Mutating a minibinder against a Brevibacillus BC1872 family protein

The target was a BC1872 family protein from Brevibacillus, or possibly one domain of it. Its binding site combined strands rich in aromatic residues with neighboring loops and a short stretch of helix.

Target sequence: MTEQQIIKTLGEKVMGWEPFFHEGMQLWGWKQELPYYFTSGWNPLKNVEHAWKLVEKFEQYSILKGKFEENQTVSLYNNGWHAGTGKTICEAAVNAAMNYVKKSSV

Starting sequence of the 80-residue binder: MELPRTREEVRAFLAENFPGLLEAVDRRGAVFIYPPEKEGDPYALLEYVDFEKMTLRPVPLSVDASPEEIAAVIEEELAR

Computed backbone of the complex, before any changes:
Amino acid sequence: MTEQQIIKTLGEKVMGWEPFFHEGMQLWGWKQELPYYFTSGWNPLKNVEHAWKLVEKFEQYSILKGKFEENQTVSLYNNGWHAGTGKTICEAAVNAAMNYVKKSSV
Amino acid sequence: MELPRTREEVRAFLAENFPGLLEAVDRRGAVFIYPPEKEGDPYALLEYVDFEKMTLRPVPLSVDASPEEIAAVIEEELAR
């Protein structure tokens, strides 16, 4: 999946945001909670605050990094645990959330 | 007054009535104003777009809003 496809999936499937097209700006965005993000304005892979909004949607979470490990591990709980790893906390969180989405869509 | 409706109409309104506010808006975003969705609804919709955050915030605006009321709504959004 491309970065844009991942972001779109997380905005819709985890955040529950509704897609809309803004005619005046000629850009796609999301509605549900204020402020509404244009899709170019929300990136949990690169922005910690955006990744945190993603994590907060889950009932429980854990964040682990060992002293000698290169990667971080994020685990998210909603009807089972879903873990992801990455070089940054943002990447680990996104990977965990994508694993949740893949399991739930089956 | 009749509400400006397009981005260009809003910019023209600000240029004529509140040129300092136009300059502040142009640095940070855009403003759109839309008529009420239903006939007889007392509220139009003002949308403020923030270019730094790439976010959108809709705000109710009285269809009878004065120039000063329109400016006040825009100033409040800029202050956020």

All structures and binding outcomes were computed, not measured.

The binder's third strand paired with a target strand through backbone hydrogen bonds, from M54 to target F38 and from L56 to target Y36. Nearby, binder F32, V49 and F51 gathered around target M25, while binder Y34 and E47 hydrogen-bonded to target H22. Each design was made from, and compared with, the parent sequence, meaning the best one so far. All mutations were in the binder.

The Y34->E + V49->N variant's predicted affinity fell far below the parent's. In the parent, Y34 bonded to target H22, and V49, on the second strand, rested against target M25 and F38. The variant could not be docked reliably. A polar amide may have suited that greasy patch poorly, although the glutamate could also have contributed.

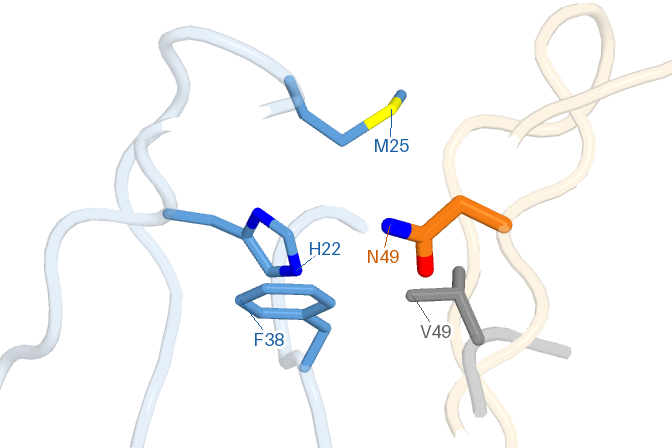
V49->N beside target H22, M25 and F38, with the old side chain gray, the new one orange and target residues blue. The close-ups each come from a single predicted structure, whose polar contacts are dashed; the text counts only contacts that most of the models share.

For K53->A + R57->Y, the computed verdict on binding was neutral. Loop position 53 only grazed target Y37 and G41, as either lysine or alanine. On the third strand, tyrosine lay against target L34 and P35, which arginine had merely brushed, but this closer contact brought the pair no net gain.

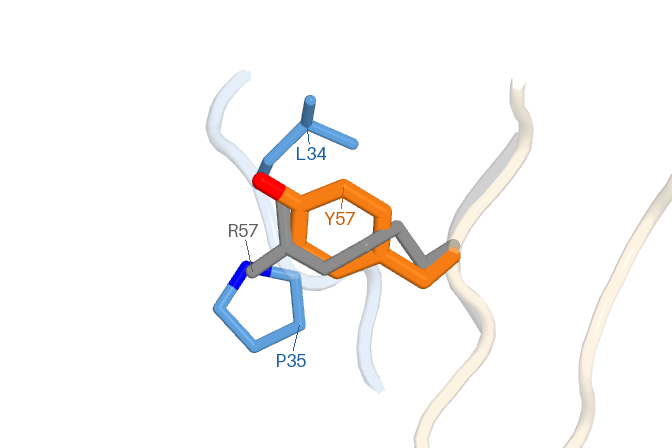
R57->Y beside target L34 and P35.

The modelled interface of M54->G + L56->A was about as good as the parent's. Glycine gave up side-chain packing on target F38 and G41, and alanine lost target F20 and H22 while still touching Y36 and F38. Both backbone hydrogen bonds survived, as they need no particular side chain. Binder E47 and T55 also gained contacts with target Y36, which may have compensated.

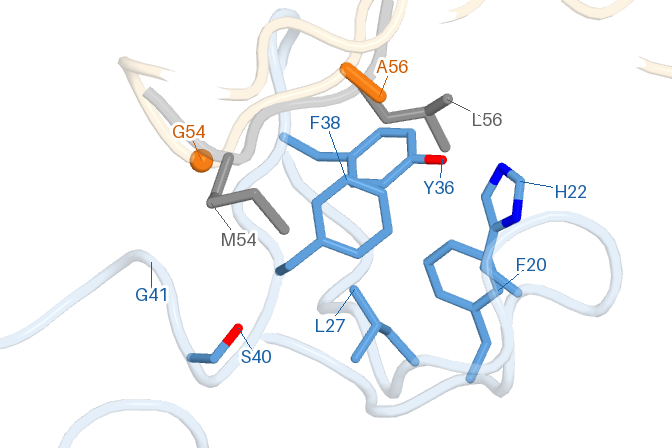
M54->G + L56->A among target F20, H22, Y36, F38 and G41.

The affinity of F51->M + M54->S was predicted to drop sharply. The mutations removed a loop's aromatic ring from target M25 and shortened the side chain lying on target F38, and no dependable binding mode emerged. Since glycine had been tolerated at 54, the lost ring was the likelier cause.

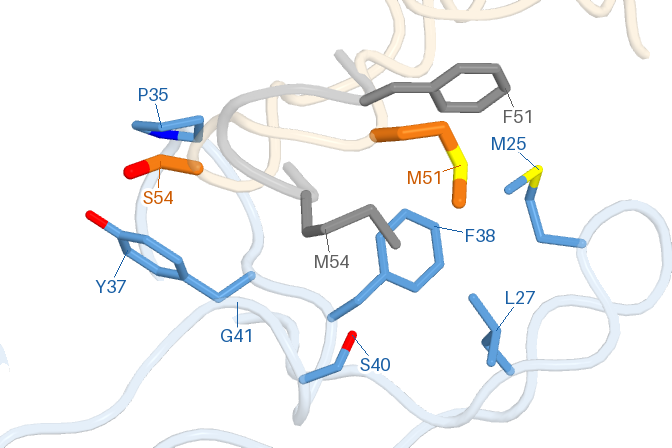
F51->M + M54->S laid onto the parent's pose, near target M25, Y37, F38 and G41.

With F32->I + F51->Y, the binding prediction was unfavorable. On the first strand, F32 had covered target H22, G24 and M25, whereas isoleucine scarcely reached H22. Tyrosine at 51 stayed against target M25. The contacts thus pointed to position 32, where a branched side chain seemed a poor replacement for a broad, flat ring.

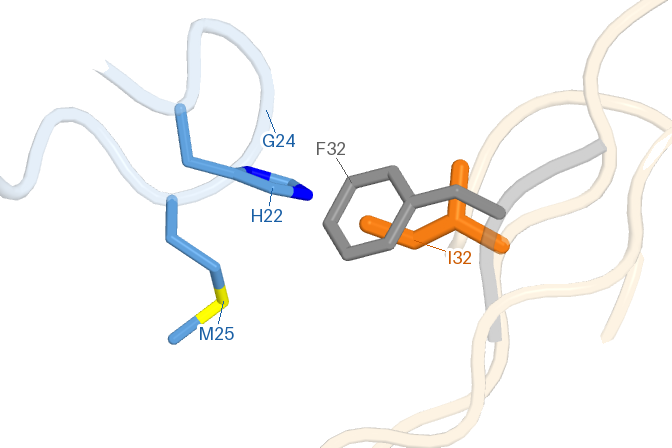
F32->I beside target H22, G24 and M25.

The computed interface for F32->L + M54->Y was far worse than the parent's, and the binder's placement was uncertain. Leucine kept the hydrophobic character of F32 but not its flat face over target H22, G24 and M25. Tyrosine added bulk beside target F38, where the strands paired. Either change could have been responsible.

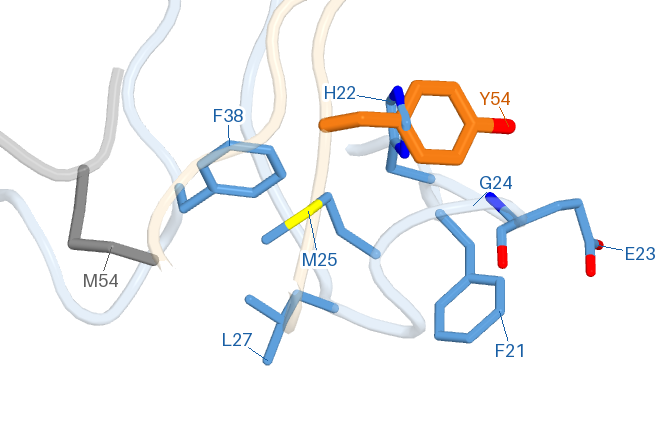
F32->L + M54->Y laid onto the parent's pose, showing position 54 with target H22, M25, L27 and F38.

The F51->R + M54->Q variant's expected affinity sank well below the parent's, with no trustworthy complex to inspect. Nonpolar side chains on target M25 and F38 had become charged and polar, respectively. Such groups are costly to bury without hydrogen-bond partners, which may explain the decline.

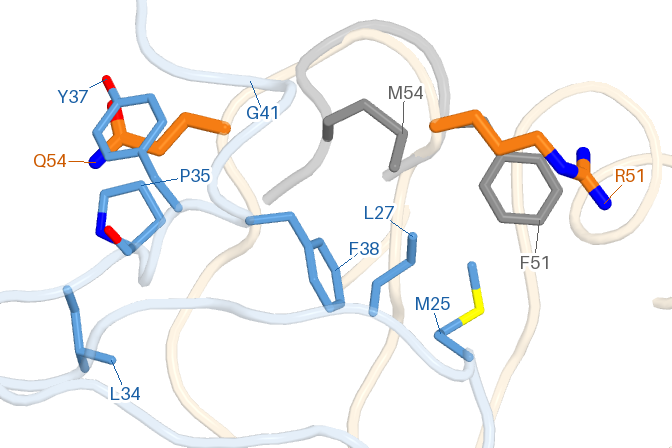
F51->R + M54->Q laid onto the parent's pose, near target M25, Y37, F38 and G41.

For F51->W + R57->I, the modelled verdict was unfavorable. Isoleucine settled against target P35, which arginine had only skimmed, but tryptophan retained little of phenylalanine's contact with target M25. The larger ring apparently fitted less well, suggesting that aromatic character alone was not enough at 51.

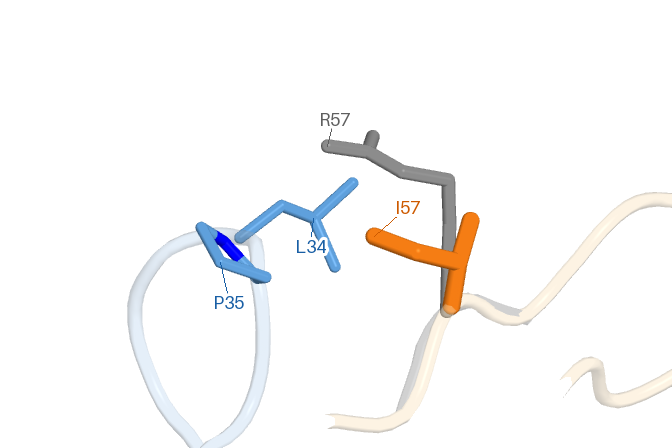
R57->I beside target L34 and P35.

The predicted interface of F32->N + F51->V was much poorer than the parent's. Both rings flanking target M25 were gone, one replaced by an amide and the other by a short branched group, and the binder found no convincing position. Methionine packs well against aromatic faces, so losing both plausibly left it without a cradle.

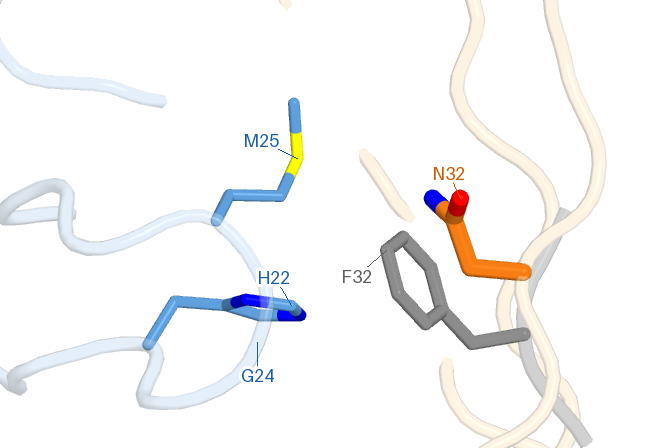
F32->N beside target H22, G24 and M25.

The affinity of Y34->W + E47->D probably stayed level with the parent's. On the first strand, tryptophan traded tyrosine's hydrogen bond to target H22 for packing on target G24. On the second, aspartate preserved glutamate's bond to H22 despite its shorter reach. The carboxylate appeared to be a sufficient polar partner for the histidine.

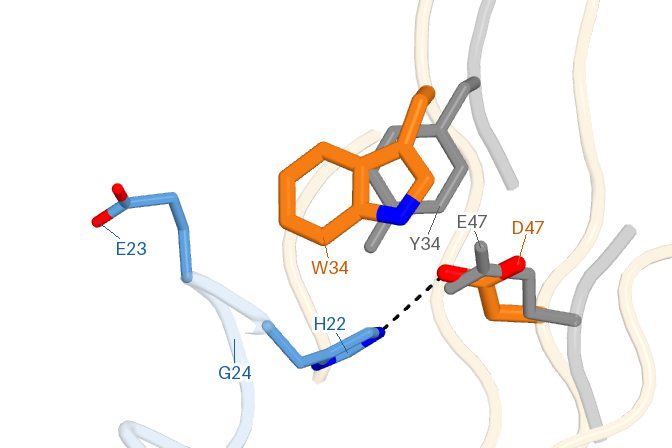
Y34->W + E47->D beside target H22, E23 and G24.

With K53->R + P58->I, the computed verdict was favorable, and this design became the parent sequence. Arginine only grazed target G41. At the end of the paired strand, isoleucine touched target L34, whereas proline had touched both L34 and Y36. Binder E47 gained packing on target H22, but Y34 lost its hydrogen bond and L56 its packing there, and T55 left target P35. These contacts did not explain the gain, though isoleucine generally suits a strand better than proline does.

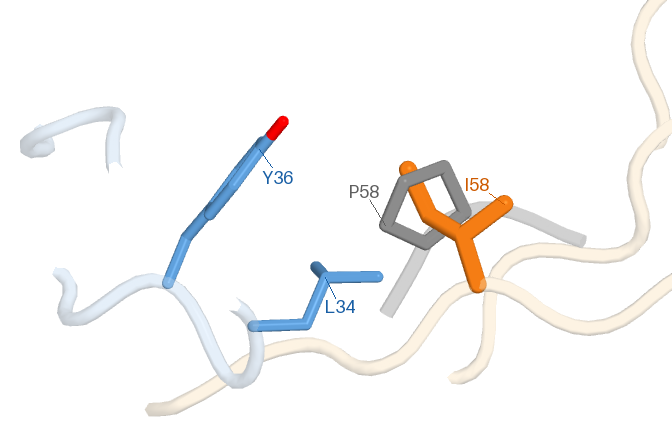
P58->I beside target L34 and Y36.

The modelled interface for V49->A + M54->G was worse than that of the new parent. Alanine still reached target M25 and F38, and glycine kept the backbone bond to F38 but lost the packing. Binder T55 and L56 regained contact with target P35 and H22, respectively, while E47 lost its packing on H22. Glycine had been tolerated earlier, so shrinking both neighbors of target F38 together may have left it poorly covered.

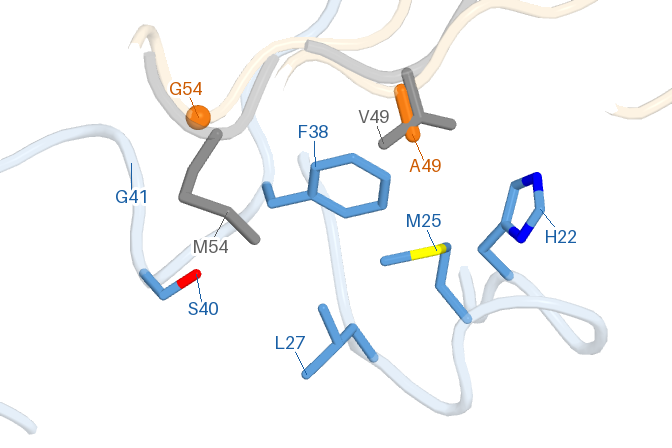
V49->A + M54->G among target H22, M25, L27 and F38.

The F51->N + M54->I variant's predicted affinity lay far below the parent's, and its binding geometry was unresolved. An amide replaced the ring on target M25, and a branched side chain replaced flexible methionine on target F38. Every nonaromatic residue tried at 51 had now accompanied an unreliable complex, although always alongside another mutation.

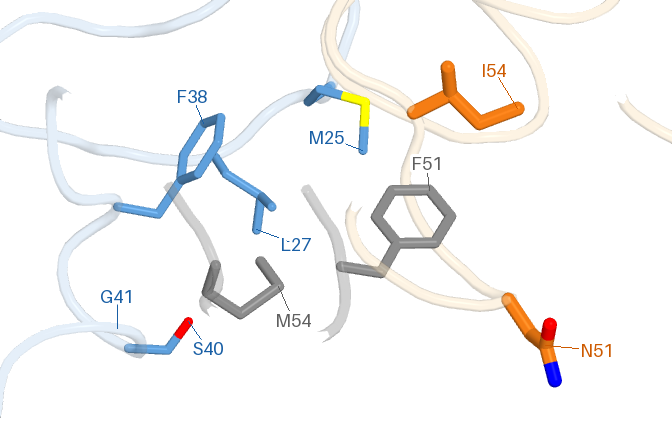
F51->N + M54->I laid onto the parent's pose, near target M25, L27, F38 and G41.

For R53->Y + T55->S, the binding prediction was unfavorable. Tyrosine in the loop made only glancing contact with target Y37 and G41. Serine kept target Y37 but lost the contact that threonine had with target Y36 in this parent. Threonine's methyl group and preference for strands may both have mattered.

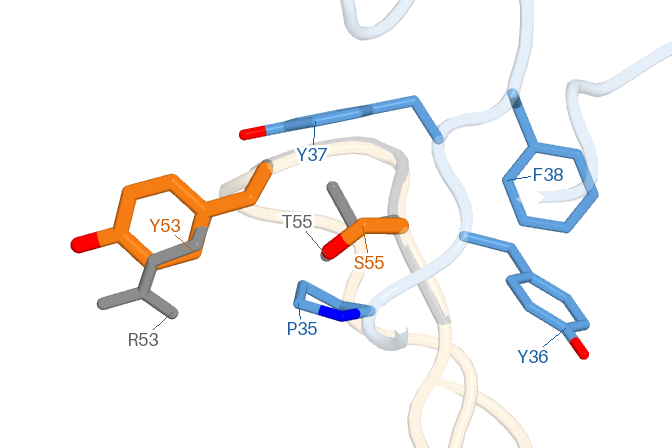
R53->Y + T55->S near target P35, Y36, Y37 and F38.

The computed interface of F32->E + R57->Q was far weaker than the parent's, and no credible arrangement of the two proteins was found. R57 had hardly touched target P35, whereas F32 had spanned target H22, G24 and M25. Exchanging that ring for a charge therefore seemed the more damaging mutation.

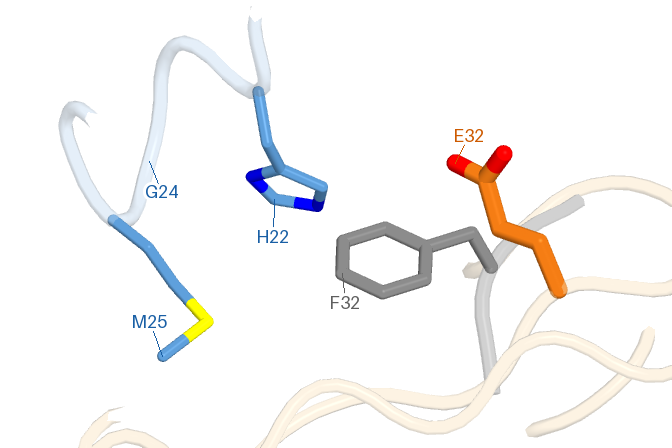
F32->E beside target H22, G24 and M25.

The predicted affinity of Y34->I + R57->Y rose above the parent's, and both mutations were kept. Y34 had by then only brushed target H22, and isoleucine made no consistent contact. Y57 lay against target P35, a common pairing of aromatic ring and proline. Binder T55, L56 and I58 gained contacts with target P35, H22 and Y36, respectively, while E47 lost its packing on H22. The paired strand may have seated better, but R57->Y had appeared in a neutral design before, so it could not be credited alone.

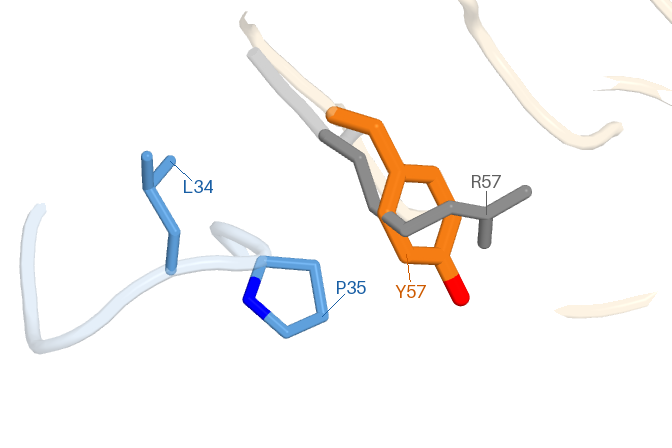
R57->Y beside target L34 and P35.

This design, carrying Y34->I + K53->R + R57->Y + P58->I, was the best overall. Its complex was modelled with confidence, and its predicted binding was far better than that of the starting sequence.

Final sequence: MELPRTREEVRAFLAENFPGLLEAVDRRGAVFIIPPEKEGDPYALLEYVDFERMTLYIVPLSVDASPEEIAAVIEEELAR

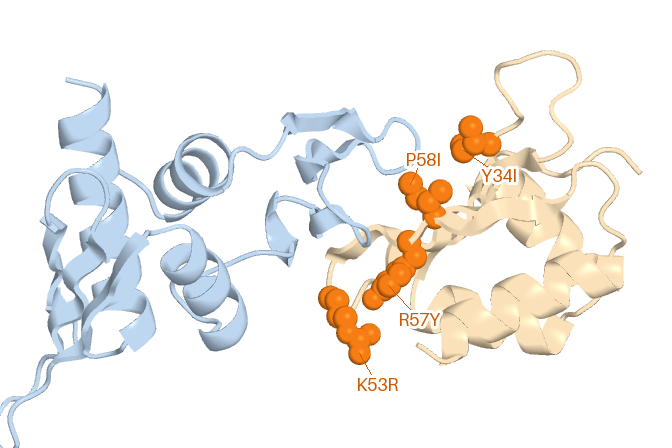
The final complex, with the target pale blue, the binder pale orange and side chains that differ from the start as orange spheres.

The predictions favored a binder that paired its backbone at positions 54 and 56 with target F38 and Y36, and enclosed target M25 with phenylalanines at 32 and 51. They also favored valine at 49, threonine at 55 and a carboxylate at 47 for target H22. The best design added tyrosine at 57 and isoleucine at 58 against target P35, L34 and Y36, with arginine at 53 and isoleucine at 34 on the periphery. Since mutations came in pairs, these individual preferences remained inferences. The changes to avoid were replacing either phenylalanine, especially with a nonaromatic residue, putting polar groups against target M25 and F38, and trimming positions 49 and 54 together.